Mutating a minibinder against Immunity protein 50

The target is Immunity protein 50 of a polymorphic toxin system from Bacillota.

Target sequence: MNQKKLVALLNEMWASVVKSFHIDILSHTISLNVKVVDNEKDDKIVFKGVSSFYFVENSGDSRLNPVDPEDGDYIELTSIDYYKNGIGKIHISSSKEIWGGEYFSSANFVLEFWEALLFIEAKSIVINGEEFLVDYPVN

Starting binder sequence: SRGFEAINKLIVKLANEAADEDVDVDTVDALKEALKEAGNYDEEIAKLMEEIYALAKVADDEDGYRKIRILLKQVLRIVLKRRRKRRR

Co-folded model of the target and the binder:
């Protein structure tokens, strides 16, 4: 897998406008279409073999970052990064749902939207039809 | 706007230079000038750009280049937030 090419392609996606976003847990995919300024065509990003993900929309004083398309607001992909060794292992800890501790996530991709984060653990990423097999972070 | 396009291209260029572990301080200076021309160069941005410049001169390992990427994201985040306010 050509990691330098992957990182360069991801960097080019910074500050793009999110045109579509889909999670399909049956196919284990997360898909985005984004529009980079000056590009005539949308770019398509597909995460495959998604084993875990979590979305956090609480970066300020409130739980939600209000976006109003009628006021001209839009969702942007501020940045997207690849972490070969993952961002760190996350476990669920609950005194009420003890079995939850058997679940973990070691995200290798982090997407920042407008004041929100999406962490994704994926086996591969497809950018405009070109697949990069990155494999899961080693535990 | 066209000013944002220049800023974004230079941020991406610097992010790629950091990924290649070969950051050109001339690219940092070009970004400073693009930020000034777009009216985005205030005390907050200047502090970030000074940190990026200092790191660009001395970075020689993965940690140094990672810090440059983090600072570039902060610059980008500020610019994008300001751009949204102006589009209202």
């Amino acid at each position: 897998m050509n990691q330098k090419k992957l990182v360069a392609l991801l960097n080019e996606m910074w500050a793009s406008v999110v045109k579509s976003f889909h999670i399909d847990i049956l196919s284990h995919t997360i898909s985005l279409n984004v529009k980079v300024v000056d590009n005539e065509k949308d770019d398509k990003i597909v995460f495959k073999g998604v084993s875990s993900f979590y979305f956090v929309e609480n970066s300020g004083d409130s739980r939600l970052n209000p976006v109003d398309p009628e006021d001209g607001d839009y969702i942007e992909l501020t940045s997207i990064d690849y972490y070969k060794n993952g961002i760190g292992k996350i476990h669920i800890s609950s005194s009420k749902e003890i079995w939850g501790g058997e679940y973990f996530s070691s995200a290798n991709f982090v997407l920042e939207f407008w004041e929100a984060l999406l962490f994704i653990e994926a086996k591969s990423i497809v950018i405009n039809g070109e697949e990069f097999l990155v494999d899961y972070p080693v535990n | 706007s066209r000013g944002f396009e220049a800023i974004n291209k230079l941020i991406v260029k610097l992010a790629n230079e950091a990924a290649d572990e070969d950051v050109d301080v001339d690219t940092v200076d070009a970004l400073k000038e693009a930020l000034k021309e777009a009216g985005n160069y205030d005390e907050e941005i200047a502090k970030l750009m000074e940190e990026i410049y200092a790191l660009a001169k001395v970075a020689d390992d993965e940690d140094g280049y990672r810090k440059i990427r983090i600072l570039l994201k902060q610059v980008l985040r500020i610019v994008l937030k300001r751009r949204r306010k102006r589009r209202r």

All structures and changes in binding described here come from computational prediction, and none is measured.

The first trial introduces Arg69Gln and Arg87Lys, which in this model appear to leave the binder worse at binding the target. In the binder's fourth helix, Arg69 forms a salt bridge with target Asp81, hydrogen bonds to Asn11 and rests against Trp14. The shorter, uncharged glutamine keeps only Trp14, while Lys87 gives up the arginine's contact with target Tyr74. Either loss could be responsible, and the starting design remains the parent.

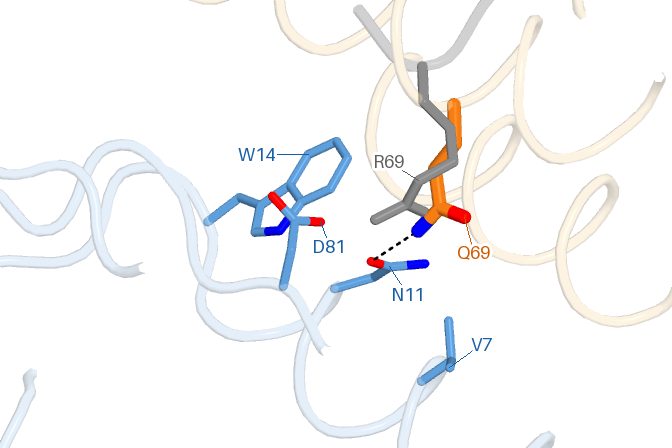
Arg69Gln near target Asn11, Trp14 and Asp81, with the old side chain in gray, the new one in orange and target residues in blue. The close-ups each come from a single predicted structure, whose polar contacts are dashed; the description keeps to bonds found in a majority of the models.

With Asp20Glu and Leu80Phe, the predicted grip on the target loosens sharply. No reliable bound arrangement emerges, so the new contacts are unknown. In the parent, Asp20 only grazes target Lys4, whereas Leu80 sits against target Ala15, Glu76 and Thr78. A rigid aromatic ring may be too large for this strand surface, although the pairing leaves that unproven.

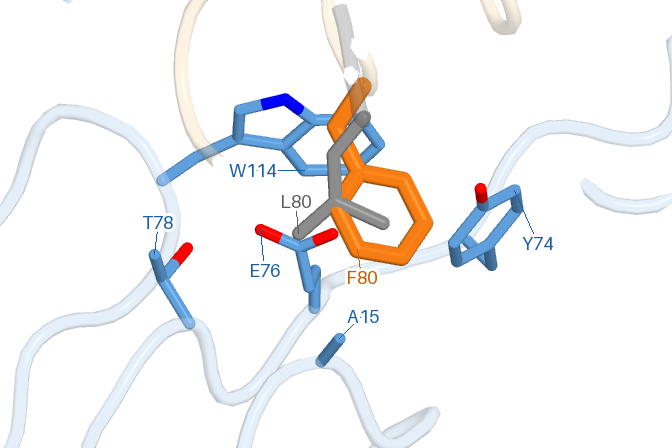
Leu80Phe near target Ala15, Glu76 and Thr78.

The next variant carries Lys67Ala and Arg69Asn, and it is predicted to be a stronger binder than its parent. Binder position 67 has no stable target contact before or after. Asn69 stays against target Trp14 and replaces the salt bridge to Asp81 with a hydrogen bond. Since glutamine lacks that bond, a suitably placed donor may matter more here than charge. Binder Arg66 and Lys81 also gain contacts, with target Tyr83 and Glu115 respectively. Both mutations are carried forward.

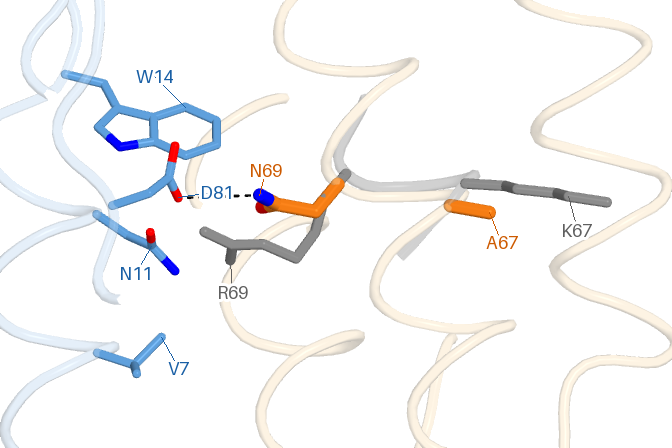
Arg69Asn and Lys67Ala, with target Asn11, Trp14 and Asp81.

The Asn8Arg and Arg77Lys variant is expected to bind more strongly. Asn8, in the binder's first helix, scarcely reaches target Trp14 and Ala15. The longer arginine lies against that alanine and hydrogen bonds to the backbone of target Glu12 and Trp14, as suits a guanidinium group rich in donors. Lys77 preserves the salt bridge to target Glu112 and also packs against it. The new backbone bonds are the likelier source of the gain, and this variant becomes the parent.

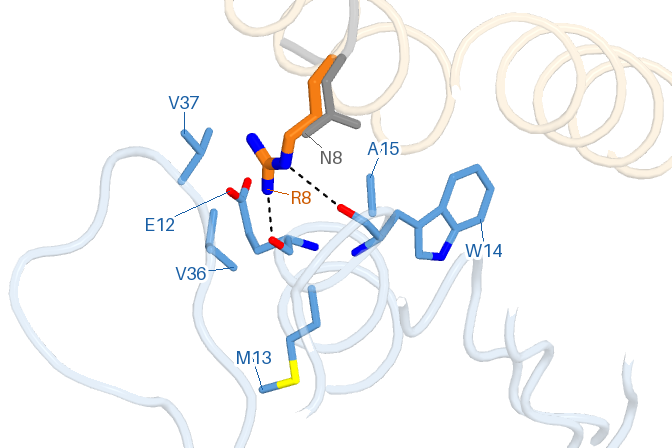
Asn8Arg near target Glu12, Trp14 and Ala15.

Together, Val12Thr and Arg84Tyr are predicted to be highly unfavorable for binding. Thr12 still touches target Asn11 but loses the valine's contact with Glu12. In the fourth helix, Tyr84 trades a salt bridge with target Glu76 and packing against Trp114 for a hydrogen bond to Asp73 and contact with Tyr74. A neutral ring is plausibly a poor substitute for arginine among these acidic residues. The parent is retained.

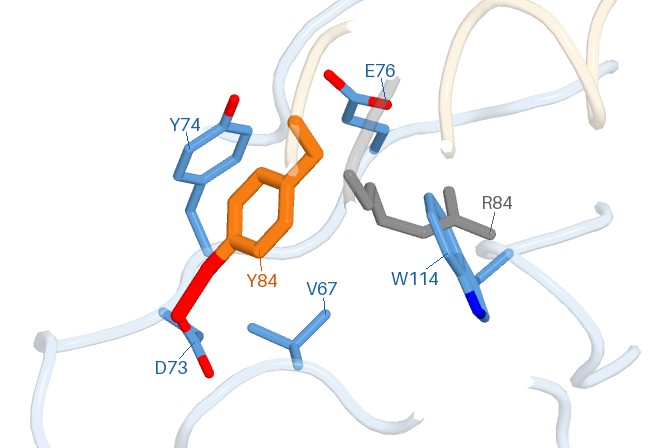
Arg84Tyr near target Asp73, Tyr74, Glu76 and Trp114.

Combining Glu5Arg, Lys73Glu and Leu76Tyr severely impairs predicted binding. The complex cannot be modelled with confidence, leaving only the old contacts as evidence. Binder Glu5 touches target Val37 and Asp38, and binder Leu76 lies on target Trp14 and Ala15, where tyrosine may be too bulky. Lys73 forms a salt bridge with target Asp81, so reversing its charge would be expected to turn attraction into repulsion.

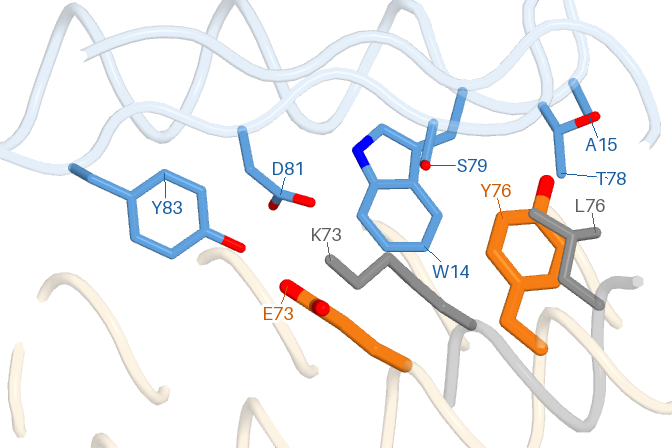
Lys73Glu and Leu76Tyr near target Trp14, Ala15, Ser79 and Asp81.

In this model, Ala15Ser and Arg84Leu appear to leave the binder much worse at binding. Ser15 keeps target Trp14 and adds Asn11, but brings a hydroxyl beside an aromatic surface. Leu84 retains target Trp114 yet cannot form the salt bridge with Glu76, which suggests that nonpolar contact alone is insufficient there. Binder Leu76 and Leu80 also slip off target Ala15, and a few new contacts elsewhere apparently do not compensate.

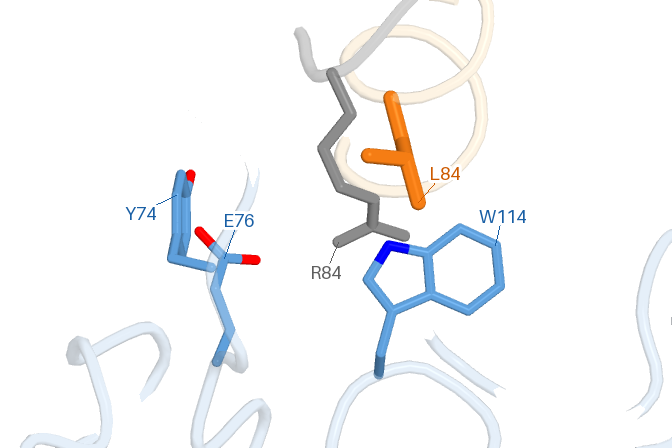
Arg84Leu near target Tyr74, Glu76 and Trp114.

The modelled grip of the Glu5Arg and Ala15Tyr variant loosens greatly. Arg5 replaces a clash of like charges with a salt bridge to target Asp38, but binder Lys9 loses its own bridge to that residue. Tyr15 touches target Asn11 and Trp14, while binder Ile11 and Asn69 both lose Trp14. The large ring may be displacing its neighbors, and the new salt bridge may merely replace an existing one.

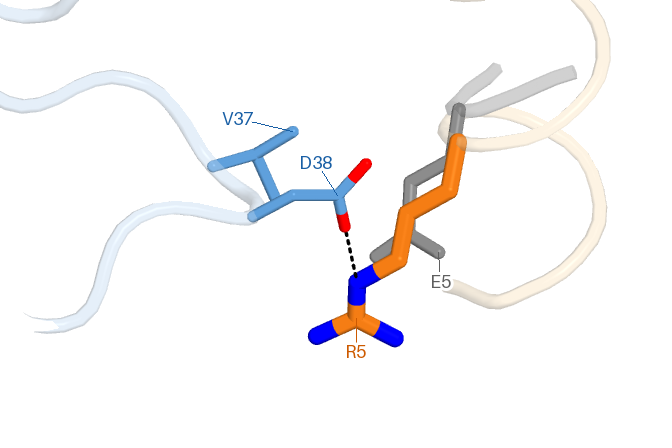
Glu5Arg near target Val37 and Asp38.

Built from the same parent, the Arg8Lys, Arg66Met and Leu76Phe variant is predicted to be by far the weaker binder. Lys8 keeps the hydrogen bond to the backbone of target Trp14 but loses Glu12 and Ala15, perhaps because one amino group cannot span what a guanidinium does. Met66 loses target Tyr83. Phe76 touches the same target residues as leucine, Trp14 and Ala15, so its contacts reveal no fault.

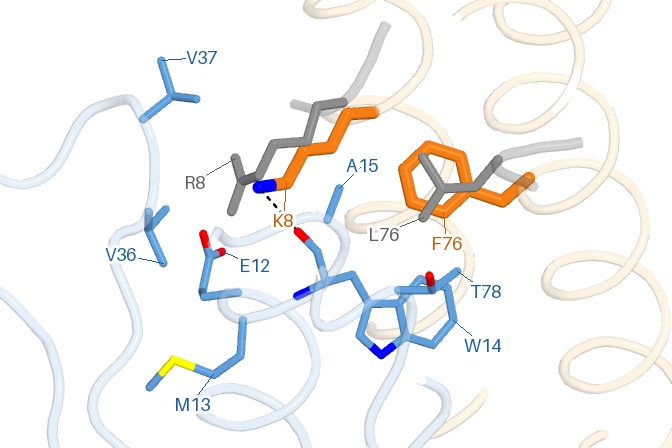
Arg8Lys and Leu76Phe near target Glu12, Trp14 and Ala15.

A variant with Glu5Ile, Asn40Asp and Leu76Ile is expected to bind more strongly. Ile5 keeps contact with target Val37 and Asp38, offering a nonpolar partner to the valine and removing a negative charge beside the aspartate. This is a plausible explanation, though not an isolated one. Ile76 retains target Ala15 but leaves Trp14, and position 40, in a binder loop, makes no lasting target contact. All three mutations pass into the new parent.

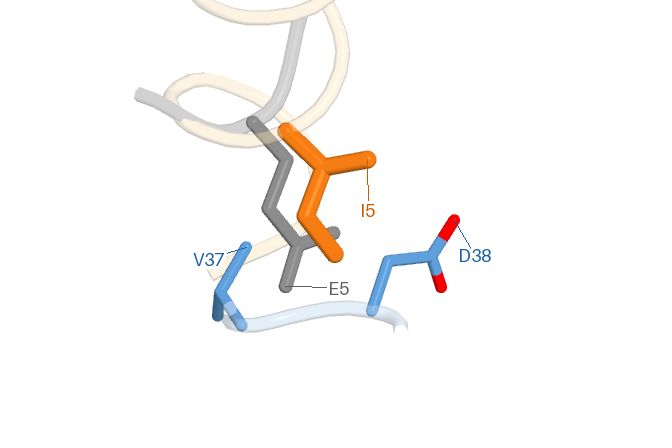
Glu5Ile near target Val37 and Asp38.

The combination of Gly3Lys, Arg66Met and Gln74Arg is predicted to be roughly neutral for binding. None of these binder positions holds a stable target contact before or after, including Arg66, which in this parent no longer rests on target Tyr83. Binder Lys77 loses some packing against target Thr78 and Glu112 without evident cost. The mutations are not kept.

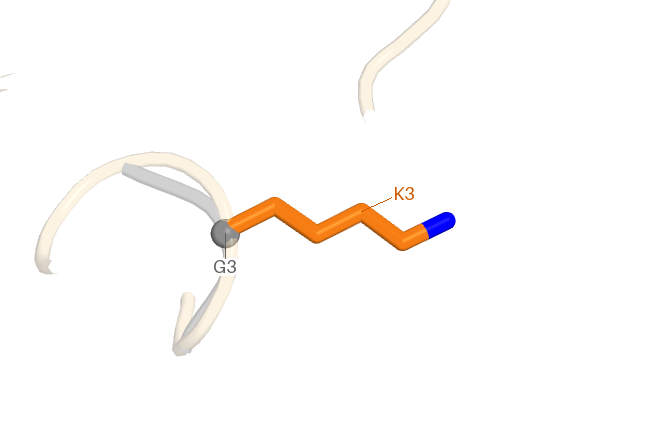
Gly3Lys, with no target residue close enough to be drawn.

Asp42Asn with Gln74Arg makes essentially no difference to predicted binding. Neither binder position, one in a loop and one in the fourth helix, engages the target in either form. Extra positive charge thus seems of little use without an acidic partner in reach, and the parent stands.

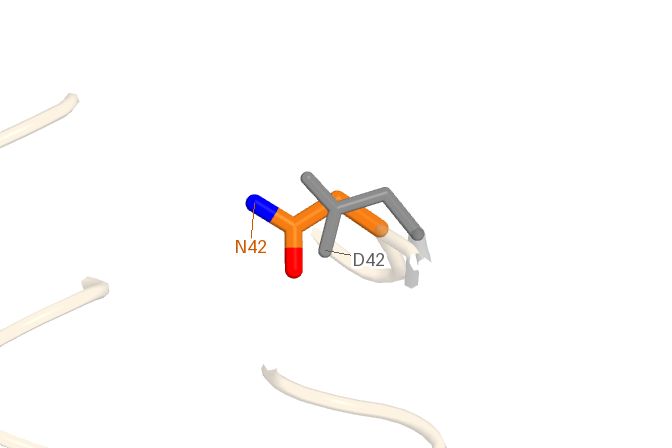
Asp42Asn, with no target residue near enough to be shown.

In this model, Val12Ala, Arg84Lys and Arg88Leu appear to leave the binder far worse at binding. Ala12 keeps target Glu12 but loses Asn11. Lys84 preserves the salt bridge with target Glu76 and the hydrogen bond to the Tyr74 backbone, losing contact with Asp73. At the binder's C terminus, Leu88 forfeits the salt bridges that arginine makes in this parent with target Asp71 and Asp73. With so much else changed, the trial cannot show whether lysine alone would serve at position 84.

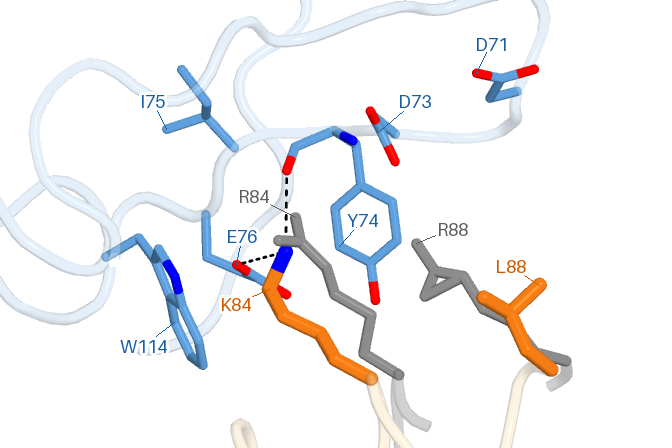
Arg84Lys and Arg88Leu near target Asp71, Asp73, Tyr74 and Glu76.

With Arg8Asn, Lys77Ala and Arg87Trp, the computed grip loosens markedly. Returning to Asn8 removes the bonds to the target backbone, along with the salt bridge to Glu12 that Arg8 makes in this parent. Ala77 cannot pair with target Glu112, and Trp87 abandons a hydrogen bond and packing with target Tyr74, only brushing Asn65. The cost is probably shared among these lost polar anchors.

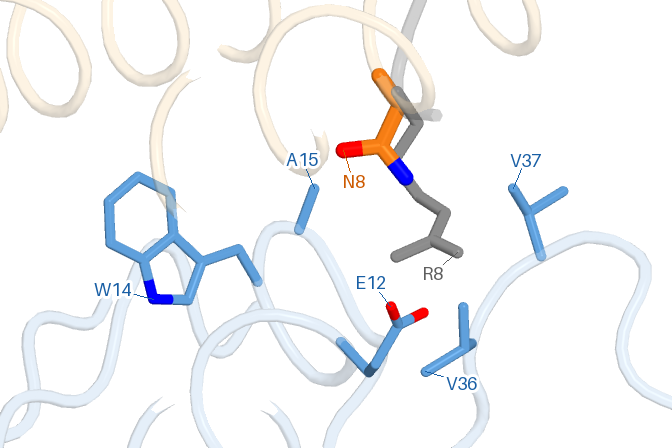
Arg8Asn near target Glu12, Trp14 and Ala15.

The Arg8Leu and Arg84Tyr variant is predicted to be a much weaker binder than its parent. Leu8 lies against target Ala15 and Val37, but its side chain can make no hydrogen bonds or salt bridges. Tyr84 rests on target Tyr74 and Trp114 while losing the Glu76 salt bridge and the bond to the Tyr74 backbone. At both sites packing survives, which suggests that the arginines' polar interactions are what is missed.

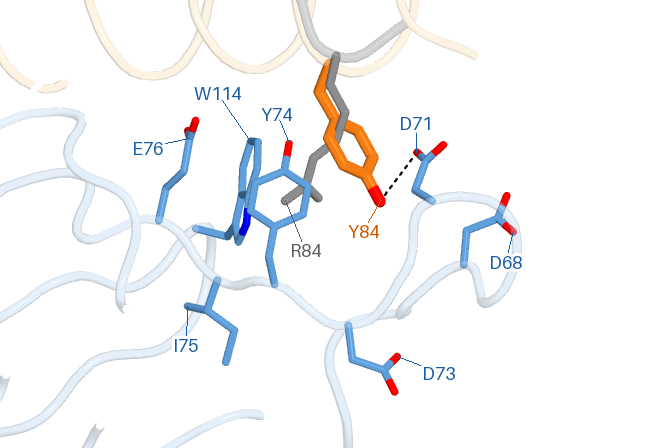
Arg84Tyr near target Asp73, Tyr74, Glu76 and Trp114.

A variant bearing Arg8Gln, Asn69Gln and Leu72Arg is expected to bind far less strongly. Gln8 retains the backbone bonds to target Glu12 and Trp14 but lacks the salt bridge, and moves from target Ala15 to Val37. Gln69 loses both target Trp14 and Asp81. Arg72 presses on Trp14, which leucine hardly reaches, and binder Ile11 and Ala15 lose that ring, possibly through crowding. The parent is again retained.

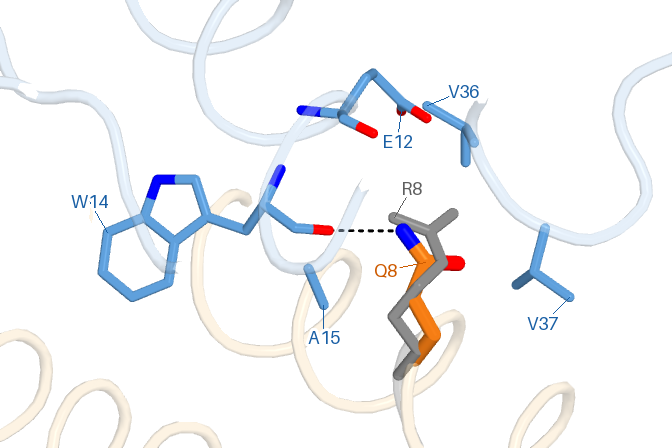
Arg8Gln near target Glu12, Trp14, Ala15 and Val37.

The best design overall comes from the tenth trial and carries Glu5Ile, Asn8Arg, Asn40Asp, Lys67Ala, Arg69Asn, Leu76Ile and Arg77Lys. It has a confidently modelled interface and is predicted to bind far better than the starting design.

Final binder sequence: SRGFIAIRKLIVKLANEAADEDVDVDTVDALKEALKEAGDYDEEIAKLMEEIYALAKVADDEDGYRAINILLKQVIKIVLKRRRKRRR

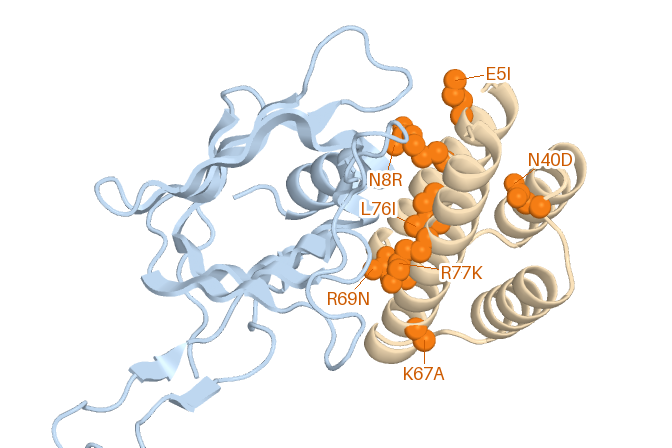
The whole final complex, with the target in pale blue, the binder in pale orange and side chains that differ from the start as orange spheres.

Because every trial combines mutations, preferences at single positions remain inferences. The predictions favor a binder whose first and fourth helices present small or aliphatic side chains to the target around Trp14 and Ala15. These are binder Ile11, Val12, Ala15, Ile76 and Leu80, with Ile5 against target Val37. Aromatic replacements at binder positions 15, 76 and 80, polar ones at 12 and 15, and alanine at 12 appear only in variants with much weaker predicted binding.

Around this patch, the predictions favor donors and positive charges placed against the target's acidic groups and backbone. Arginine is preferred at binder position 8, for target Glu12 and the adjacent backbone, and at 84, for Glu76 and Trp114. Binder Lys9 pairs with target Asp38, Lys73 and Asn69 with Asp81, Lys77 with Glu112, Arg87 with Tyr74, and Arg88 with Asp71 and Asp73. The changes to avoid, in this model, are replacing these anchors with nonpolar residues, putting glutamine at position 69, and placing acidic side chains opposite the target's aspartates.